# Antibody Fv variants against a DUF6894 protein

The target is a DUF6894 domain-containing protein from Methylobacteriaceae.

Target sequence: MPVFFFDVCARGRLETDETGLELASAEAAYLEAYAAIPGLTAELLRAGDQAVGYSFVVTNEAERVLFEIPFHEILGRP

Starting Fv, numbered sequentially along each chain: VH: EVTLKESGPALVKPTQTLTLTCTFSGFSLSTPSMIVGWIRQPPGKALEWLANITYRDRKTYNPSLKNRLTISKDTSKNQVVLTMTNMDPVDTATYYCARHGRIPFDVWGQGTMVTVSS VL: DIQMTQSPSSLSASVGDRVTITCLASEDISFELAWYQQKPGKAPKLLIYAASTLHSGVPSRFSGSGSGTDYTLTISSLQPEDFATYYCQQYVSDPLTFGGGTKVEIK

This is the structural model for those sequences.
């Protein structure tokens, strides 16, 4: 199964995911990131931060960005 | 302003090695998520991806050409170099370098035409 | 390898026409599709990425749609400057692959 990396961009600073996750497809990776955002947003708010300026930058094993999901945007793909 | 420019020989003889240099400005290949790729286009034909090199020096190649391609970078000079061995007339094409970041191939060089002929 | 089949290979249309170009992937590419415009003697220009996201500076008459294996580029009202060849490209897996192109000619 392909591996996807869930990097976090925080207002221009990219924090890379060194572990990754084996998922069946890019669509599964999108859904995984989408599902994680509400919890991460809640953690940011509790820490006195904001979700604005945060996003997932999802990459594959070739280090190519497939898509980016802003935390404040919790809607699915169009 | 982001720019890329390809340079190298316009004419190569069969069996020779082609070396192309992409010189870019307005971004750094040390910036996370930045990738420089090479794409070629034979006259009147479709685009064909050749190779990518990432900010972490990860290299990927079109498997149909893998044995013939080598990609490298010099981050201090803002350059990426593509080497292609054993050139053949079918490799006659315009060769482009392009930036791939969070947005796929969003800036391209003007291209350089390489003719392979005896 | 993911094969990208583009249709039609060429078309002729009048200024003001609605033009539709189709791109079929040999397997699911999950919206990781870009559209490029190329004018003669020029490098390709990115129009759309992520299947439907309009790149900065691209006129709103261009739009993209589709999912899974089936993707479409639409020009809602063809303009004289839209004479070009259009390419789709998947970027979900290596090797990166392009469609064969669609040449749009203005009548």
């Amino acid at each position: 199964m392909p591996v996807f990396f869930f990097d976090v961009c925080a207002r221009g600073r990219l924090e890379t995911d060194e572990t990754g996750l084996e998922l069946a497809s890019a669509e599964a990776a999108y859904l995984e990131a989408y599902a994680a955002i509400p919890g991460l947003t809640a953690e940011l708010l509790r820490a006195g931060d904001q979700a604005v300026g945060y996003s997932f930058v999802v990459t594959n094993e070739a280090e190519r960005v497939l898509f980016e999901i802003p935390f404040h945007e919790i809607l699915g793909r169009p | 302003e982001v720019t890329l420019k390809e340079s190298g020989p316009a004419l190569v003889k069969p069996t020779q090695t082609l070396t192309l240099t992409c010189t870019f400005s307005g971004f750094s290949l040390s910036t996370p998520s930045m990738i420089v790729g090479w794409i070629r286009q034979p006259p009147g034909k479709a685009l064909e991806w050749l190779a990518n090199i990432t900010y972490r020096d990860r290299k990927t190649y079109n498997p149909s050409l893998k044995n013939r391609l080598t990609i490298s970078k010099d981050t201090s000079k803002n350059q990426v170099v593509l080497t292609m061995t054993n050139m053949d007339p079918v490799d006659t094409a315009t060769y482009y370098c392009a930036r791939h970041g969070r947005i796929p191939f969003d800036v391209w060089g003007q291209g350089t035409m390489v003719t392979v002929s005896s | 390898d993911i094969q990208m089949t583009q249709s039609p290979s060429s078309l002729s249309a009048s200024v003001g026409d609605r033009v539709t170009i189709t791109c079929l992937a040999s397997e699911d590419i999950s919206f990781e599709l870009a559209w490029y415009q190329q004018k003669p003697g020029k490098a390709p220009k990115l129009l759309i990425y992520a299947a439907s996201t309009l790149h900065s500076g691209v006129p709103s008459r261009f739009s993209g749609s589709g999912s899974g294996t089936d993707y479409t580029l639409t020009i809602s009202s063809l303009q004289p400057e839209d004479f070009a060849t259009y390419y789709c490209q998947q970027y979900v897996s290596d090797p990166l692959t392009f469609g064969g192109g669609t040449k749009v000619e203005i009548k």

All structures and binding changes here come from a computational model's assessment of each variant, not from measurements.

## Mutant 1

Q: The starting Fv is the first template. Its light-chain S30 grazes target E27. How does S30D affect the bound state?

A: It is predicted to destabilise it, and no reliable pose emerges. Repulsion between the new carboxylate and target E27 is a likely cause.

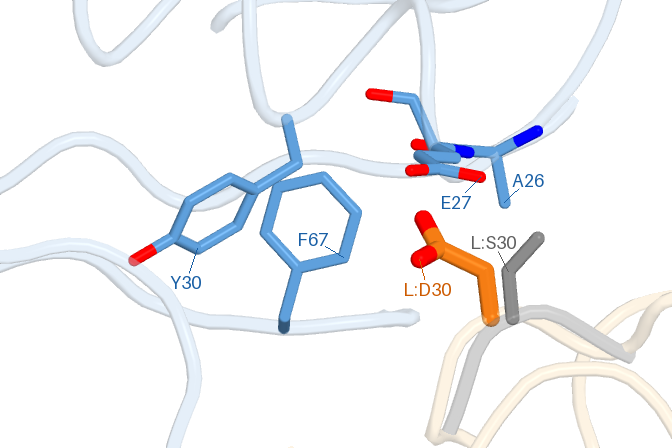
Light-chain S30D overlaid on the template's pose near target E27, with the old side chain gray, the new one orange and target residues blue. These views use one predicted model apiece and draw its polar contacts as dashes; only those that persist from model to model count as bonds in the text.

## Mutant 2

Q: Heavy-chain R58 hydrogen-bonds to the backbone of target E61 and rests against A62 and E63. Does R58Y outperform the template?

A: No, it is predicted to underperform. Its placement is uncertain, but this acidic loop may prefer a flexible, positive side chain to a neutral ring.

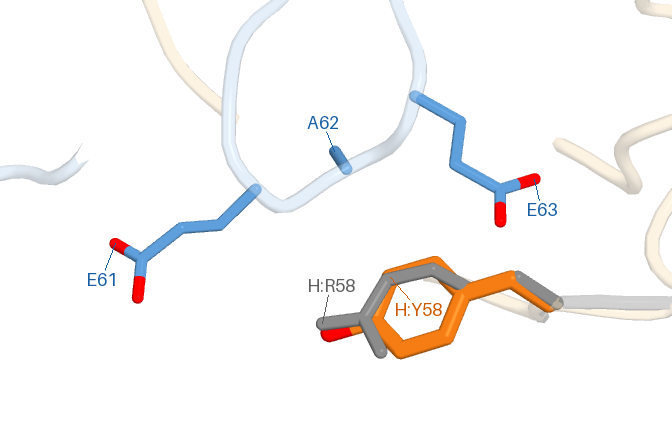
Heavy-chain R58Y overlaid on the template's pose beside target E61, A62 and E63.

## Mutant 3

Q: Heavy-chain I35 and light-chain L96 both touch target R64, while light-chain F31 has no consistent partner. Does heavy-chain I35K with light-chain F31Y and L96Y make a poorer binder?

A: Yes, the prediction is poorer, with no dependable pose. Lysine may repel target R64, though the three changes cannot be separated.

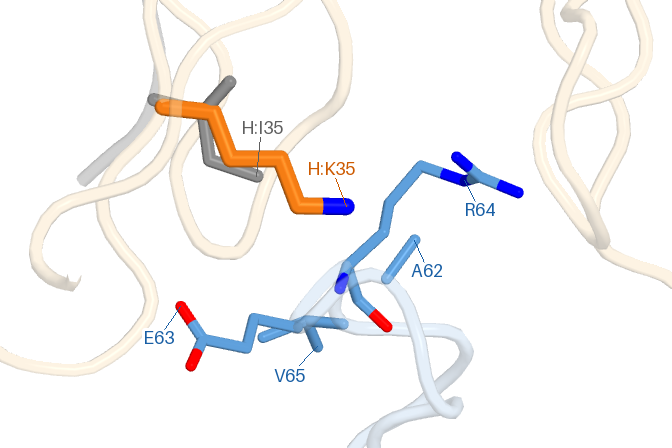
Heavy-chain I35K overlaid on the template's pose near target R64.

## Mutant 4

Q: Heavy-chain R58K replaces the arginine lying along target E61, A62 and E63. Would this mutant outcompete the template?

A: Yes, it is expected to, and it becomes the template. Lysine still meets A62 and E63 but lacks the hydrogen bond to E61. A slimmer side chain that keeps the positive charge may fit this acidic loop better.

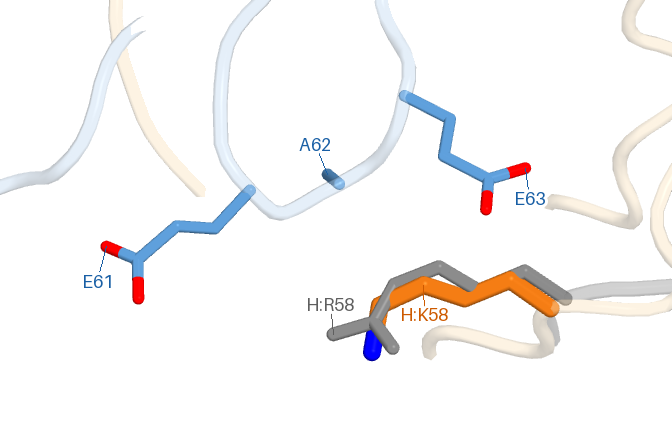
Heavy-chain R58K beside target E61, A62 and E63.

## Mutant 5

Q: Heavy-chain N52 lightly brushes target R64. What does N52T do to the bound state?

A: The modelled complex is destabilised. Threonine also brushes R64, but light-chain Y91 loses its backbone hydrogen bond to that residue. The branched side chain may nudge the arginine out of position.

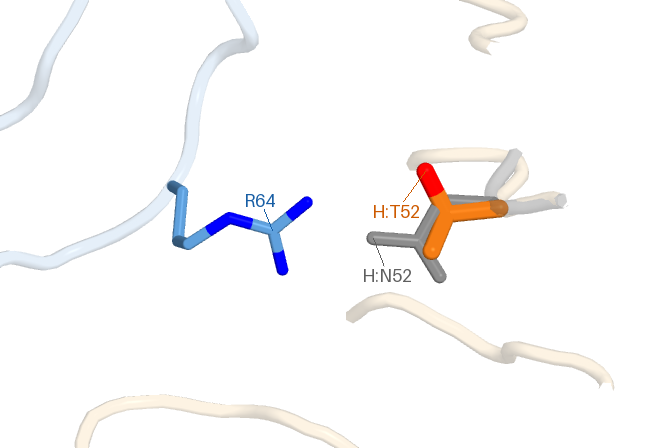
Heavy-chain N52T near target R64.

## Mutant 6

Q: Heavy-chain R102 lies against target C9 and V57 and forms a salt bridge with E68. Is it fair to say R102I outperforms the template?

A: No, its computed binding is weaker. Isoleucine touches target V65 and E68 with no salt bridge. Heavy-chain T60 gains contact with target A62, while light-chain V92 loses its backbone hydrogen bond to target N60. Arginine probably suits these strands by combining a long nonpolar stem with a charged tip.

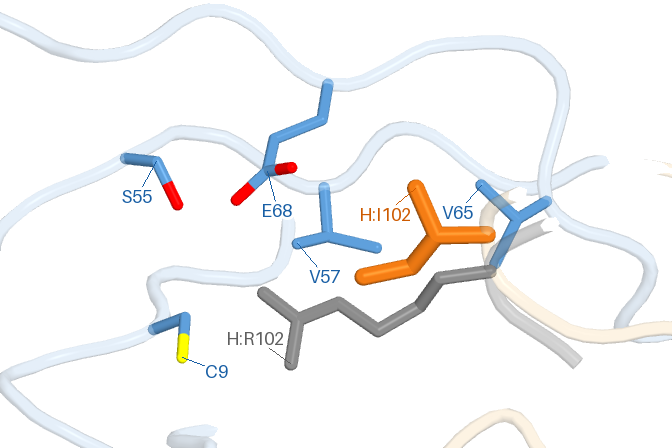
Heavy-chain R102I among target C9, V57, V65 and E68.

## Mutant 7

Q: Light-chain S30 now skims target A26, E27 and R77. Is S30K a poorer binder than the template?

A: Yes, it is predicted to be far poorer, without a settled pose. Since both charges fare badly here, this spot beside the target helix seems to favor a small, neutral residue.

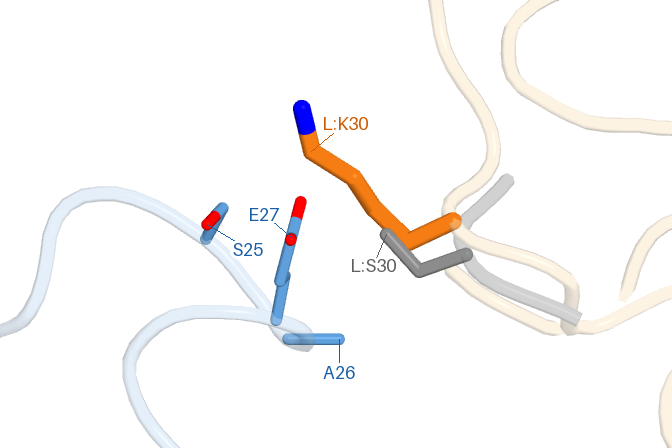
Light-chain S30K near target S25, A26 and E27.

## Mutant 8

Q: Heavy-chain T54 sits against target E63 and hydrogen-bonds to it. Would T54N outcompete the template?

A: No, it is expected to lose by a wide margin, and its pose is unresolved. Asparagine can also donate hydrogen bonds, so threonine's shorter reach and shape probably matter.

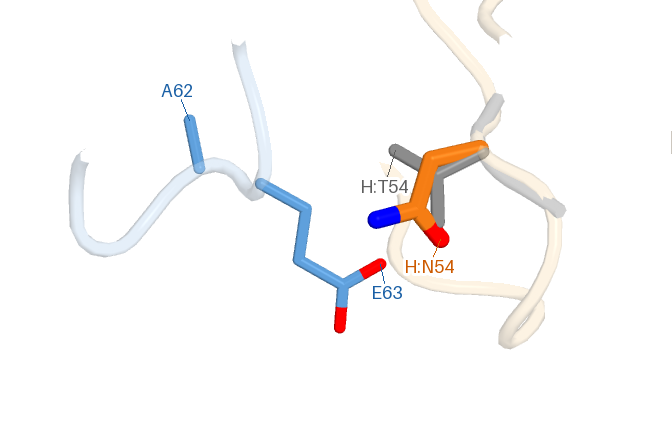
Heavy-chain T54N overlaid on the template's pose beside target A62 and E63.

## Mutant 9

Q: Heavy-chain G101 grazes target V65, while light-chain F31 and L96 contact target R77 and R64, respectively. How does heavy-chain G101P with light-chain F31L and L96F affect the complex?

A: The prediction is strong destabilisation, with no trustworthy pose. Proline may distort CDR-H3, or phenylalanine may crowd target R64, but neither is tested alone.

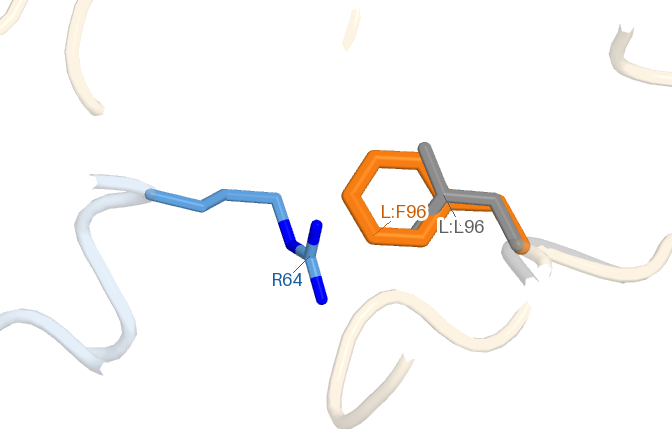
Light-chain L96F overlaid on the template's pose beside target R64.

## Mutant 10

Q: Heavy-chain H100 leans on target R64, heavy-chain G101 skims target V65, and light-chain A50 makes no lasting contact. Do H100E, G101I and A50Y together outperform the template?

A: No, they are predicted to underperform badly, and the Fv cannot be placed reliably. Glutamate might seem a natural partner for R64, but it could be costly to bury. The other changes may also contribute.

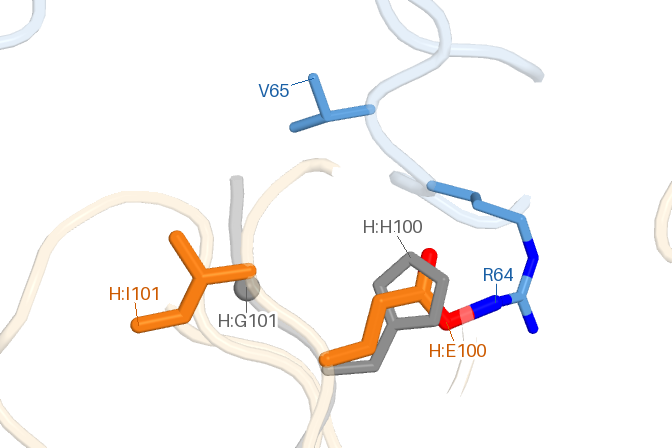
Heavy-chain H100E and G101I near target R64 and V65.

## Mutant 11

Q: Heavy-chain G101M adds a side chain where glycine only just reaches target V65. Is this a poorer binder?

A: No, it is modelled as about equivalent, and the template stays. Methionine hardly engages V65, which suggests it adds little useful surface. Light-chain S30 gains contact with target A26 and E27, including a hydrogen bond, without evident benefit.

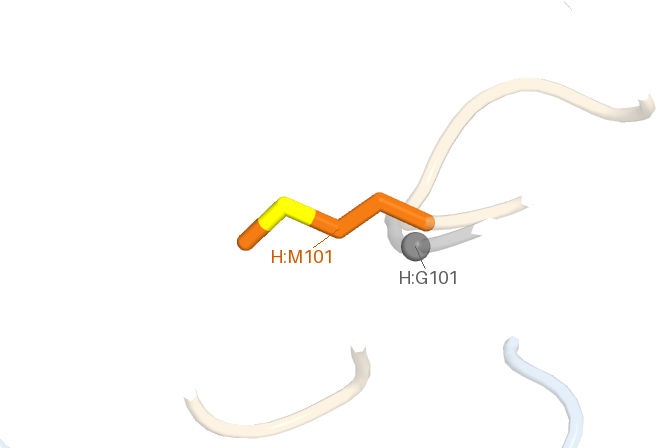
Heavy-chain G101M, with no target residue close enough to draw.

## Mutant 12

Q: Heavy-chain Y55 makes glancing contact with target T16 and E63. Would Y55F outcompete the template?

A: Plausibly not; they are predicted to be evenly matched, and tyrosine stays. Phenylalanine still brushes E63, while light-chain F31 loses contact with target R77. The hydroxyl appears dispensable.

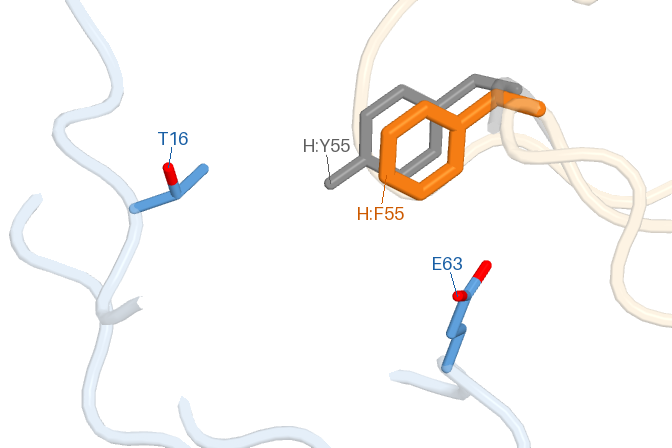
Heavy-chain Y55F near target T16 and E63.

## Mutant 13

Q: Light-chain V92 hydrogen-bonds through its backbone to target N60. What is the impact of V92Q on the bound state?

A: It is computed to be destabilising. The backbone bond survives, but light-chain F31 comes away from target R77. Mutant 12 tolerates that same loss, so the contacts do not explain this result.

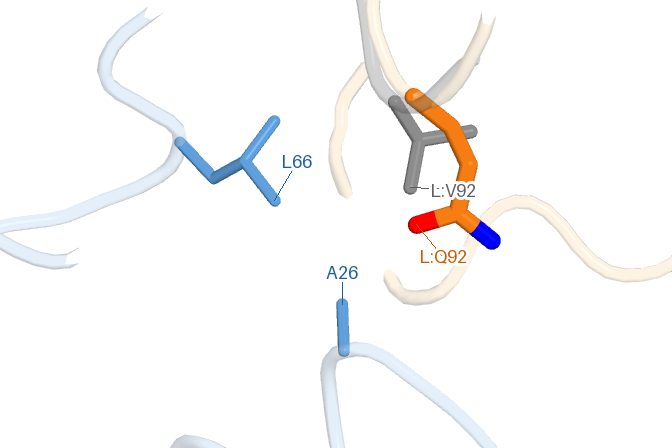
Light-chain V92Q near target A26 and L66.

## Mutant 14

Q: Heavy-chain R102 contacts target C9, V57 and E68, light-chain D28 sits near the like-charged target E27, and light-chain L96 touches target R64. Do R102K, D28T and L96F together outperform the template?

A: No, predicted binding is far weaker, with no clear pose. Any relief of repulsion seems outweighed, perhaps by lysine's shorter reach or phenylalanine's bulk.

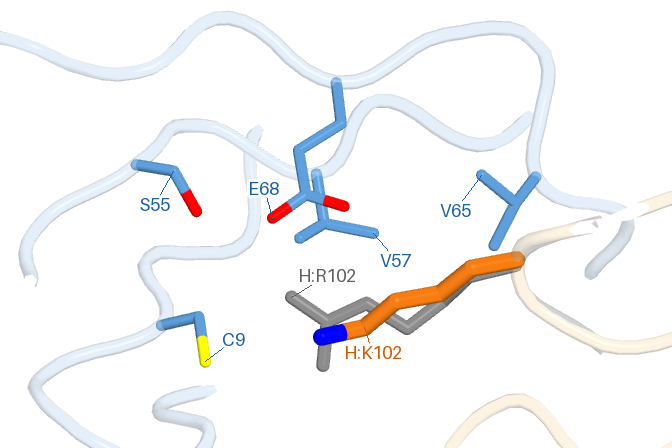
Heavy-chain R102K overlaid on the template's pose near target C9, V57 and E68.

## Mutant 15

Q: Light-chain E32 rests against target L66. Is E32L a poorer binder than the template?

A: No, it is predicted to bind far better and becomes the template. Leucine keeps the L66 contact, probably sparing the cost of burying a charge against a hydrophobic residue. Light-chain S30 settles against target A26 and E27 and hydrogen-bonds to the E27 backbone. Light-chain D28 is no longer close to that glutamate, and light-chain F31 leaves target R77.

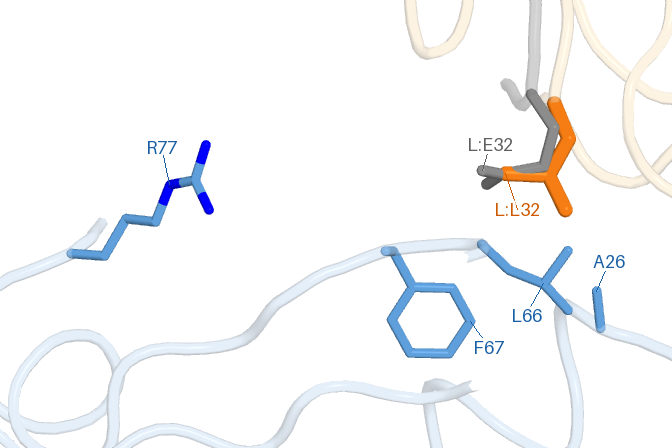
Light-chain E32L among target A26, L66, F67 and R77.

## Mutant 16

Q: Heavy-chain S33 skims target L14, V57 and V65. Heavy-chain I35 touches target R64, to which light-chain Y91 makes a backbone hydrogen bond. Would a mutant combining S33H, I35L and Y91L outcompete the template?

A: Yes, the prediction favors it, and all three changes enter the template. Histidine hydrogen-bonds to target D7 and covers V57 and V65, while both leucines preserve the R64 interactions. Heavy-chain R102 loses contact with target V65, and light-chain S30 and V92 lose their hydrogen bonds. Fuller coverage of the strands may explain the gain, but no single change can be credited.

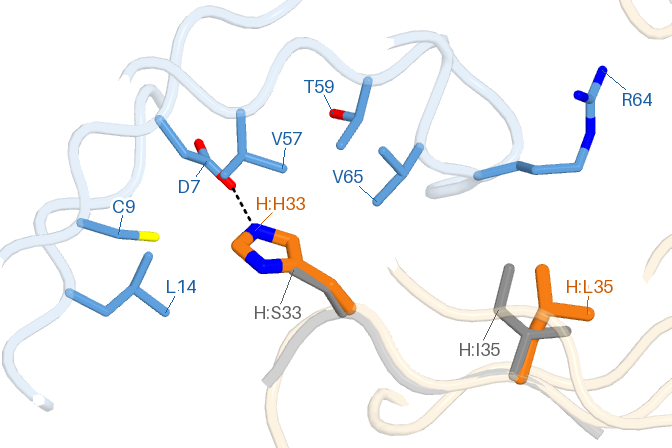
Heavy-chain S33H and I35L near target D7, V57, R64 and V65.

## Mutant 17

Q: Heavy-chain R56 forms a salt bridge with target E63, heavy-chain G101 grazes target V65, and light-chain L32 contacts target A26 and L66. How do R56T, G101L and L32N together affect the bound state?

A: They are predicted to destabilise it greatly. Threonine hydrogen-bonds to E63, leucine only brushes V65, and asparagine meets target L66 and F67. Some contacts form elsewhere, but light-chain F31 loses target Y30 and F67, and heavy-chain R102 loses target C9. The missing salt bridge and a polar group against L66 are both plausible costs.

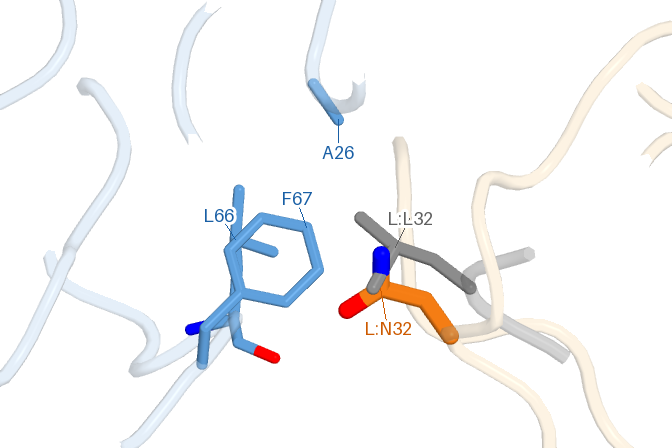
Light-chain L32N beside target A26, L66 and F67.

## Mutant 18

Q: In the heavy chain, H33 engages target D7, V57 and V65, R56 pairs with target E63, and G101 skims target V65. Do H33W, R56D and G101W together outperform the template?

A: No, they are expected to fall far short, and no convincing pose forms. Aspartate may repel E63, and two tryptophans may overcrowd the strands.

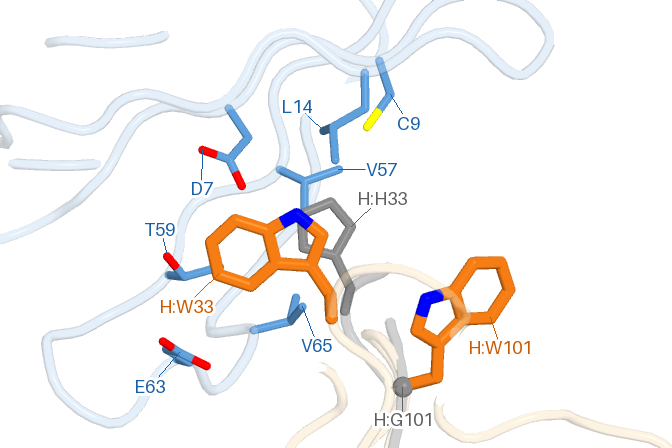
Heavy-chain H33W and G101W overlaid on the template's pose near target D7, V57 and V65.

## What the predictions favor

Mutant 16 is the best design overall, with a confidently modelled interface and far better predicted binding than the start. It carries heavy-chain S33H, I35L and R58K with light-chain E32L and Y91L.

Final sequence: VH: EVTLKESGPALVKPTQTLTLTCTFSGFSLSTPHMLVGWIRQPPGKALEWLANITYRDKKTYNPSLKNRLTISKDTSKNQVVLTMTNMDPVDTATYYCARHGRIPFDVWGQGTMVTVSS VL: DIQMTQSPSSLSASVGDRVTITCLASEDISFLLAWYQQKPGKAPKLLIYAASTLHSGVPSRFSGSGSGTDYTLTISSLQPEDFATYYCQQLVSDPLTFGGGTKVEIK

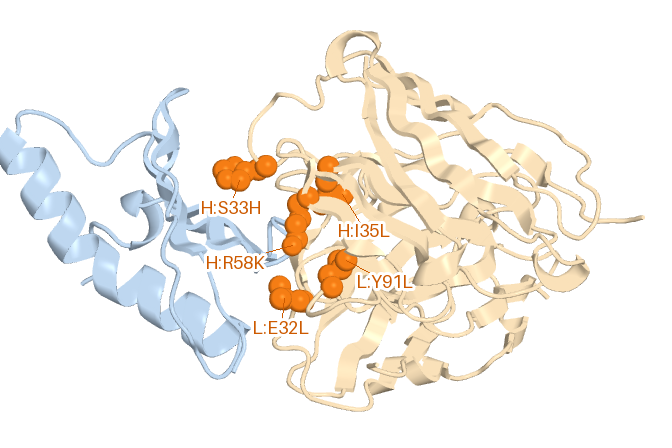
The whole final complex, with the target pale blue, the binder pale orange and side chains that differ from the start as orange spheres.

The predictions favor a binder that surrounds target R64, using heavy-chain L35 and H100 and light-chain L96 for packing, light-chain D94 for a salt bridge, and the backbone of light-chain L91 for a hydrogen bond. The acidic stretch around target E63 suits threonine at heavy-chain 54 and positive side chains at 56 and 58, with lysine preferred at 58.

On the target's strands, the favored side chains combine packing with a polar interaction, as heavy-chain H33 does with target V57 and D7, and heavy-chain R102 with target V57 and E68. The clearest single gain comes from hydrophobic leucine at light-chain 32 against target L66. Nearby, light-chain F31 covers target Y30 and F67.

The predictions argue against charge at light-chain 30 or 32, against giving up heavy-chain N52, T54 or R102, and against glutamine at light-chain 92. Aromatic residues at light-chain 96 and loss of the positive charge at heavy-chain 56 also look unfavorable, though that evidence comes only from combined changes.